Q: The target is L-rhamnose mutarotase from Bacteroidota: MKRILQFTIICLTAVISNACQRETVQFDEYVFAIQLVNDPIKIQEYIAHHKTVWPEVEAGFRKAGYTSIRLYRFENYVTMVIKVPRGTDIRKIATNEALNTEKIKAWNKLMATYQQGLPGAGTWVAMDKLYEFQNPK

The starting binder is a nanobody: QVQLVESGGGLVQPGGSLRLSCAASRSISSFLLMGWYRQAPGKERESVASHLRDQPPEYADSVKGRFTISRDNAKNTVYLQMNSLKPEDTAVYYCTTLDPINIGMSWGQGTQVTVSS

This is the structural model for those sequences.
Amino acid sequence: MKRILQFTIICLTAVISNACQRETVQFDEYVFAIQLVNDPIKIQEYIAHHKTVWPEVEAGFRKAGYTSIRLYRFENYVTMVIKVPRGTDIRKIATNEALNTEKIKAWNKLMATYQQGLPGAGTWVAMDKLYEFQNPK
Amino acid sequence: QVQLVESGGGLVQPGGSLRLSCAASRSISSFLLMGWYRQAPGKERESVASHLRDQPPEYADSVKGRFTISRDNAKNTVYLQMNSLKPEDTAVYYCTTLDPINIGMSWGQGTQVTVSS
């Protein structure tokens, strides 16, 4: 198994020596987009809810195996970026019973009151990767 | 919210065929993952077929070559064509989708498939 990313060179600069190996951390990434109901009051409530996400919801994310979930907003548009460890079977995360608790169902129902979906979609839309620049060094 | 309604189950003899349908209340073209799961009495729910967008469908080993998952985006419907049915295919079949906020736990009520002579 080869660990290559940025600090493999450091082990190579320690050249010939078997100094530390840098573990490569890689992720699979999923990106979604949605529109919020275009009401300034509801948008502010949505933002407020995400300042302190219910602990039971975040515990569910951890138990299911998400590495990170980030939301970005512009006006009533929201983008979600999800990362999981490279090679993770997303189907197993999506069906994990840790995400099927009454508290998480209540959170999802609450979030649905703020969301209207993109035109034609009705809910979160999975985004395709259009481009990626990676500096090979 | 996405509501999913499964239909097309029933009683069929071994070797028979059924086509399950999953009607979604909203557009399915936006979903990353659509899947069919089943649960037999006394067993855990297991994946039968899944379609991750832009990837070939995947199937449980026990159904490969016999079952085919498909989508009709215009009708907001996902299908599971089941051929050469065996008694061990007897289960309640569920359609589901992955939505990170809905936690992919948008399940229908299920449709019973019984394979018996």

A: Every structure and effect on binding here is a computed estimate, not a measurement.

Q: With each chain numbered sequentially, the first step is F31P/L98E. Binder F31 in CDR1 rests on target T123, and binder L98 in CDR3 on target A94. Which way does binding move?

A: Downward: predicted binding deteriorates, so the starting design remains the template, the best so far. The variant has no reliable pose. Proline may distort the loop, or glutamate may put charge in a nonpolar contact.

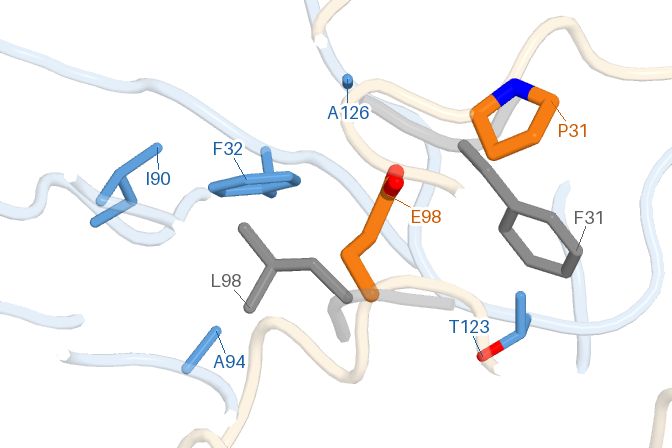
F31P/L98E near target T123 and A94, with old side chains gray, new ones orange and target residues blue. These views use one predicted model apiece and draw its polar contacts as dashes; the discussion ignores those that don't recur across predictions.

Q: In CDR3, I103 touches target L99 and I104, and M105 touches target T95. What is the outcome of I103Y/M105E?

A: No meaningful shift is predicted, and the template stays. The new contacts are uncertain, and a neutral pair need not mean that each substitution is neutral.

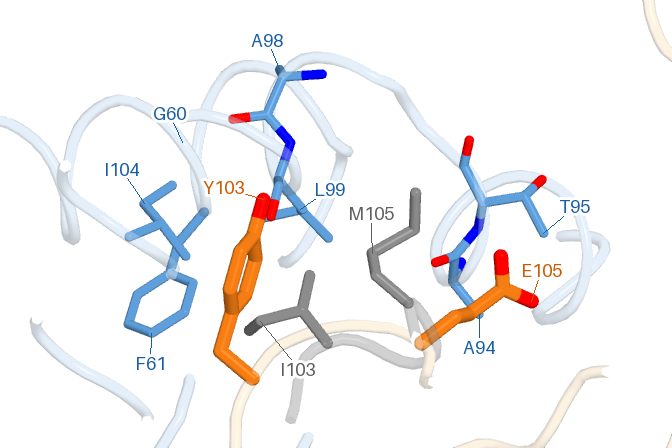
I103Y/M105E laid onto the earlier pose, near target T95, L99 and I104.

Q: S50 in CDR2 hydrogen-bonds to target R91, and P100 in CDR3 lies against target F32 and M80. True or false: S50V/P100I weakens binding.

A: False, it is predicted to bind more strongly, and it becomes the template. V50 only grazes target R91, while I100 contacts target F32. The pose shifts: target R91 loses its salt bridge to binder E58 but gains a hydrogen bond to framework Y37 and contact with binder M105. Isoleucine may suit the nonpolar patch, though neither substitution is isolated.

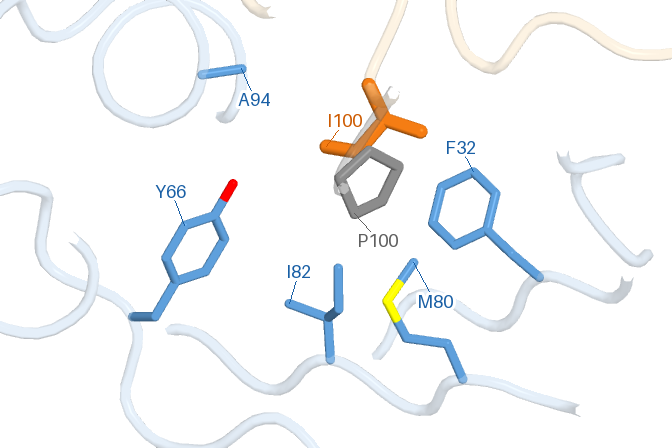
P100I near target F32, Y66, M80 and I82.

Q: In CDR1, F31 now just brushes target A126, and L33 leans on target R91. How does F31I/L33F affect affinity?

A: Predicted affinity falls sharply, and the pair is dropped. No dependable pose emerges. A rigid ring at binder position 33 might crowd target R91, but either change could be responsible.

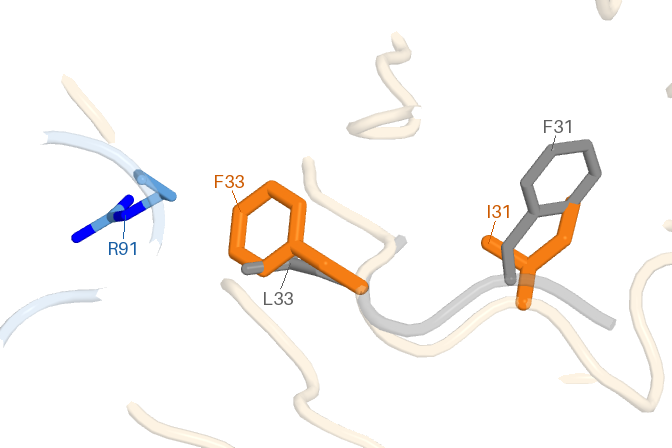
F31I/L33F laid onto the earlier pose, beside target R91.

Q: R53 in CDR2 hydrogen-bonds to the backbone of target A126 and forms a salt bridge with target D128. In which direction does R53K take binding?

A: Upward: modelled binding improves, and K53 is carried forward. Lysine keeps the positive charge and the same contacts, while binder I101 gains contact with target M80. The contacts at position 53 do not themselves explain the gain.

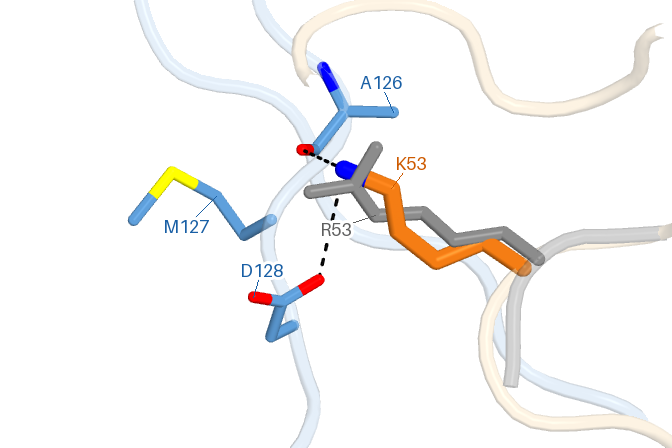
R53K beside target A126, M127 and D128.

Q: Binder L33 sits against target R91, and G104 in CDR3 shares a backbone hydrogen bond with target A94. What comes of L33I/G104N?

A: A large predicted reduction, so the template is unchanged. The variant cannot be placed with confidence. Lacking a side chain, glycine may let the backbones approach closely, although the altered branching at position 33 could also matter.

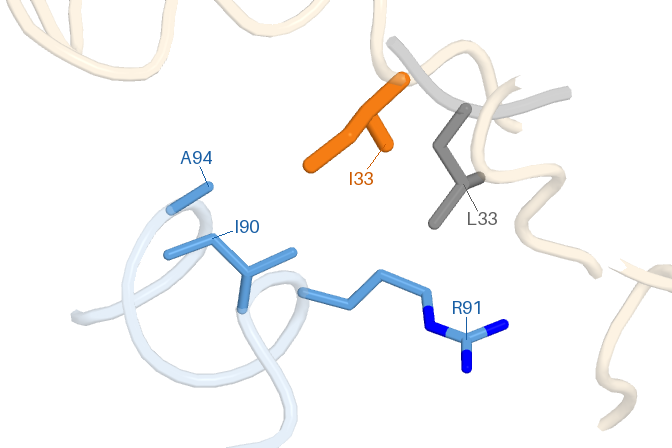
L33I near target I90, R91 and A94.

Q: Binder I103 now contacts target T95 and L99. True or false: I103Y alone makes a weaker binder.

A: False, computed binding strengthens, and Y103 joins the template. It lies along target T95, N96, E97, L99 and N100, hydrogen-bonding to E97 and the backbone of T95. This largely polar stretch probably suits a broad ring tipped with a hydroxyl.

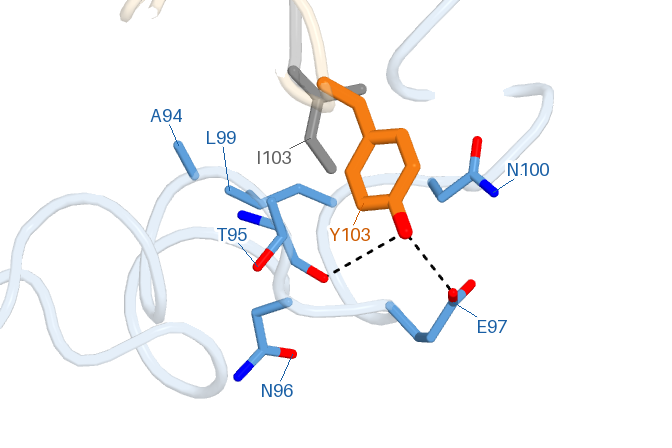
I103Y among target T95, N96, E97, L99 and N100.

Q: Binder I100 nestles against target F32 and I90. What does I100M do to affinity?

A: Expected affinity decreases greatly, so isoleucine stays. Methionine keeps target F32 but trades I90 for W124. Elsewhere, binder I101 loses target W124, and binder D54 loses its hydrogen bond to the backbone of target K129. A few other contacts form, but the longer, more flexible side chain seems to unsettle the fit.

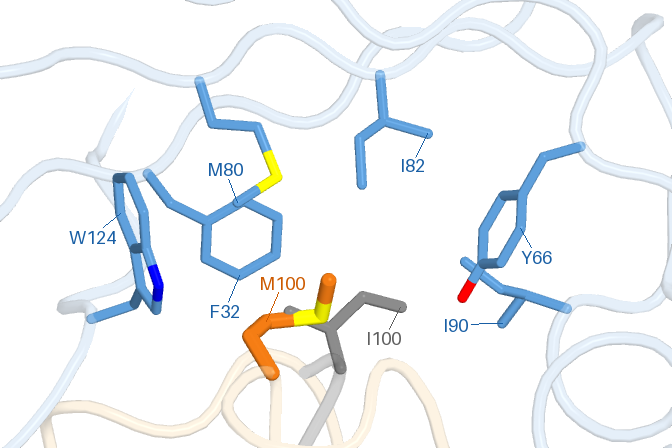
I100M near target F32, M80, I90 and W124.

Q: L32 in CDR1 touches target Y30, F32 and I90. Does L32H move binding up or down?

A: Far down in the prediction, and leucine is retained. There is no trustworthy pose, but polar histidine is plausibly a poor partner for this aromatic and aliphatic cluster.

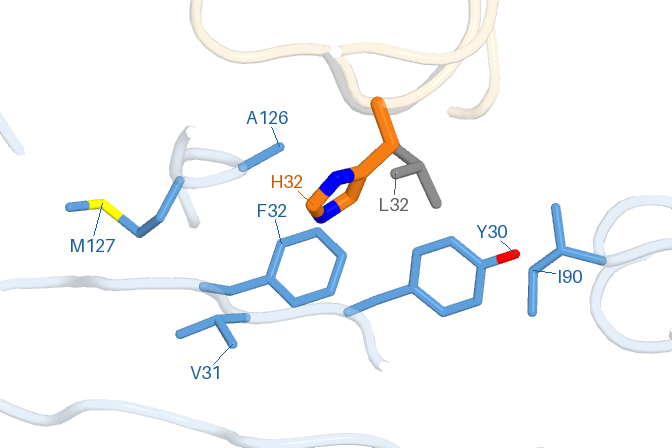
L32H laid onto the earlier pose, near target Y30, F32 and I90.

Q: S30 in CDR1 contacts target V125 and pairs its backbone with that of target A126. What is the outcome of S30K?

A: A steep reduction in predicted binding, so serine stays. The pose is unresolved. With the backbones so close, there may be no room for a long, charged side chain.

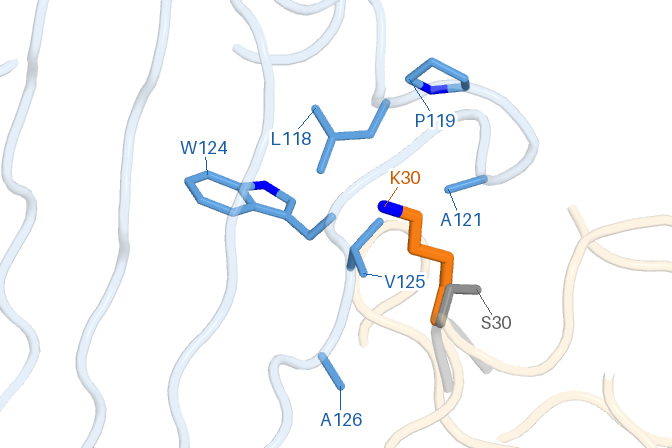
S30K laid onto the earlier pose, near target W124, V125 and A126.

Q: R26 in CDR1 hydrogen-bonds to the backbone of target A121. I101 in CDR3 touches target M80 and W124, and its backbone bonds to target N108. True or false: R26K/I101R weakens binding.

A: True, it is modelled as much weaker, and neither change is kept. No clear pose results. Charge in a nonpolar patch is a likely cause, but R26K cannot be cleared.

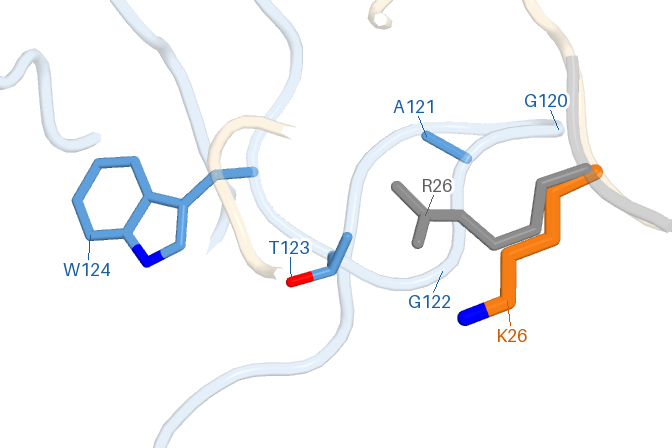
R26K laid onto the earlier pose, near target A121, G122 and T123.

Q: L52 in CDR2 rests on target Y30, and binder I101 still meets target M80, W124 and N108. How does affinity respond to L52V/I101P?

A: Predicted affinity increases, and both enter the template. V52 hardly reaches target Y30, which gains a hydrogen bond from binder Q55, and P101 keeps target M80. Binder M105 gains target T95, while binder R26 and S27 lose hydrogen bonds to the target backbone. Proline may steady CDR3, or valine may make room for Q55; the two cannot be separated.

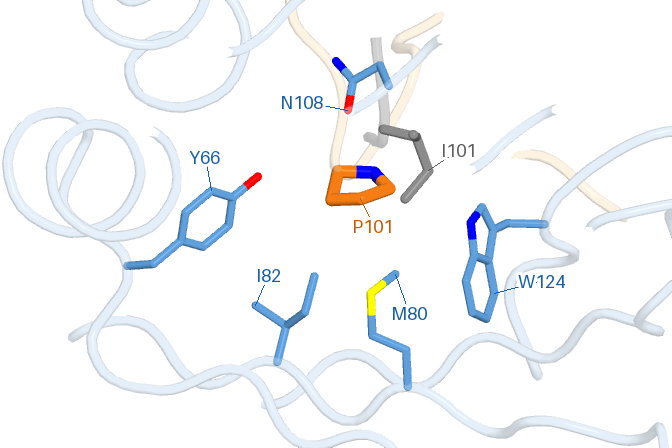
I101P near target M80, N108 and W124.

Q: Binder M105 now lies against target R91 and T95. Which way does binding go with M105E?

A: Downward: computed binding worsens, so methionine stays. Glutamate keeps target T95 but loses R91, forming no salt bridge with it, although binder R26 and S27 regain their hydrogen bonds. Nonpolar contact with the arginine seems more useful here than an opposite charge.

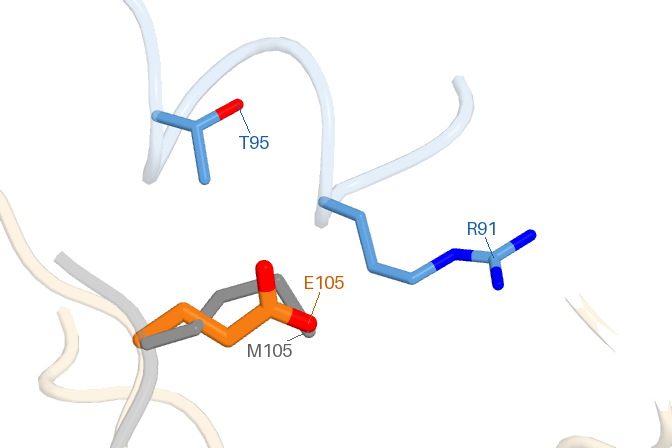
M105E beside target R91 and T95.

Q: Binder K53 engages target A126 and D128, and binder Y103 covers the stretch around target E97, hydrogen-bonding to that glutamate. What results from K53W/Y103T?

A: A large reduction in expected binding, and the template holds. The pose is uncertain, but tryptophan cannot make a salt bridge and threonine lacks tyrosine's reach, so both may contribute.

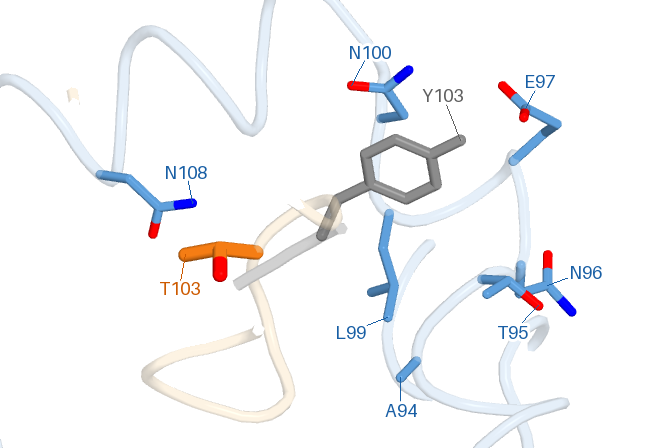
Y103T near target T95, E97, L99 and N100.

Q: Binder R26 now touches target A121 and T123, and Y103 still bonds to target E97. True or false: R26N/Y103F gives a weaker binder.

A: True, it is predicted to be far weaker and is set aside. N26 hydrogen-bonds to the backbone of target A121. F103 loses target E97 and settles against target F61, L99 and I104, while binder D54, Q55 and G104 lose their hydrogen bonds. The hydroxyl may hold the ring in place, though R26N could share the blame.

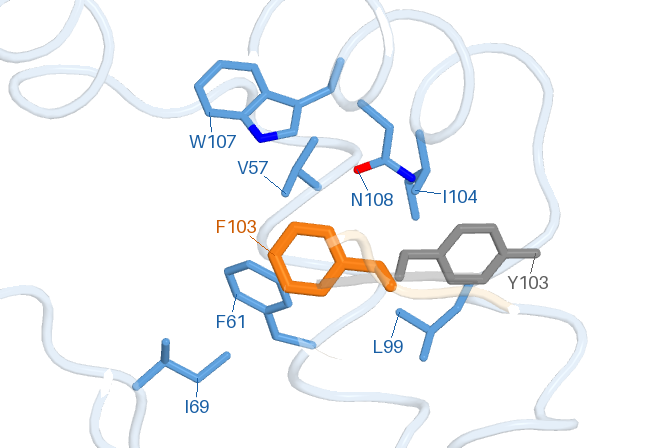
Y103F with the old binder laid onto the new pose, near target F61, L99 and I104.

Q: Binder L98 contacts target I90, R91 and A94, and binder I100 contacts target F32 and I90. What is the effect of L98N/I100E on affinity?

A: Modelled affinity drops heavily, and the pair is discarded. No convincing pose appears. Burying an amide and a carboxylate against mostly nonpolar surface probably strips them of water with little in return.

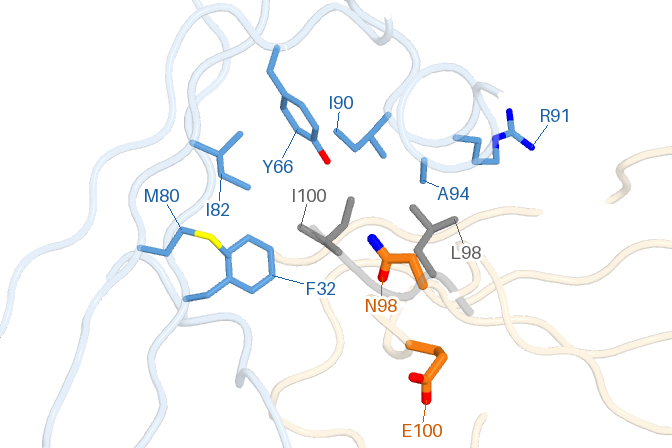
L98N/I100E laid onto the earlier pose, near target F32, I90, R91 and A94.

Q: Q55 in CDR2 hydrogen-bonds to target Y30. Does Q55R shift binding either way?

A: No real change is predicted, so the template keeps glutamine. Arginine also bonds to target Y30, and its charge apparently adds little.

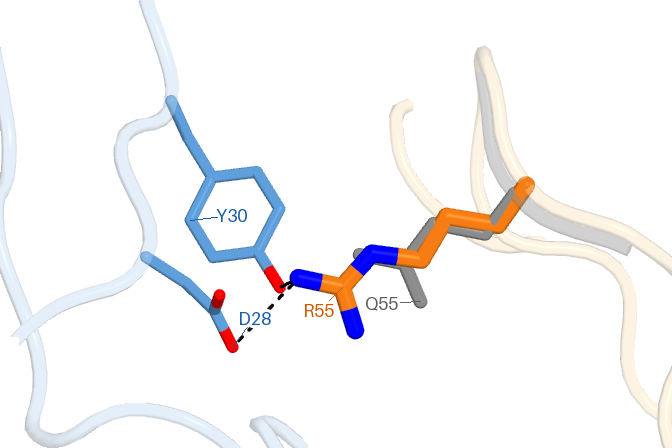
Q55R beside target D28 and Y30.

Q: Which design is best overall?

A: The one carrying S50V/L52V/R53K/P100I/I101P/I103Y, which has a confidently modelled interface and is predicted to bind far better than the start: QVQLVESGGGLVQPGGSLRLSCAASRSISSFLLMGWYRQAPGKERESVAVHVKDQPPEYADSVKGRFTISRDNAKNTVYLQMNSLKPEDTAVYYCTTLDIPNYGMSWGQGTQVTVSS

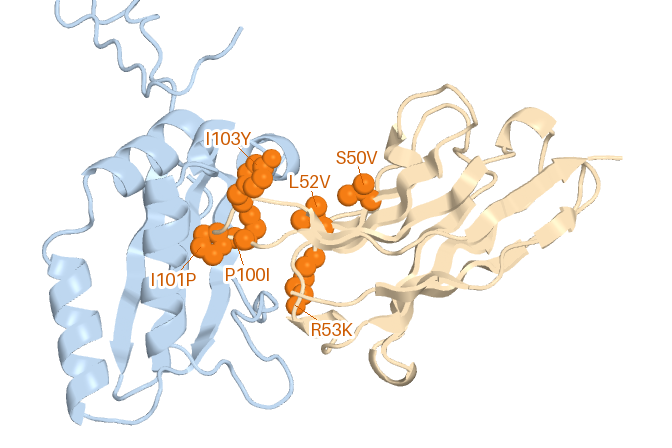
The whole final complex, with the target pale blue, the binder pale orange and side chains that differ from the start as orange spheres.

Q: What does this target want from a binder?

A: The predictions favor a nonpolar center, with binder L32, L98, I100 and P101 covering target Y30, F32, M80, I90 and A94. Shape seems to count too, since methionine fares far worse than isoleucine at position 100. Target R91 is flanked by binder L33, V50 and M105 and hydrogen-bonded by framework Y37 and S47.

Around that center, they favor tyrosine at binder position 103, bonding to target E97, and lysine at 53, pairing with target D128. Small binder residues S30 and G104 appear to permit backbone pairing, while position 55 accepts glutamine or arginine.

They disfavor polar or charged replacements at binder positions 32 and 105, and lysine at 30. Judging only from paired substitutions, they also argue against polar or charged side chains at 98, 100 and 101, and against disturbing F31, L33 or G104.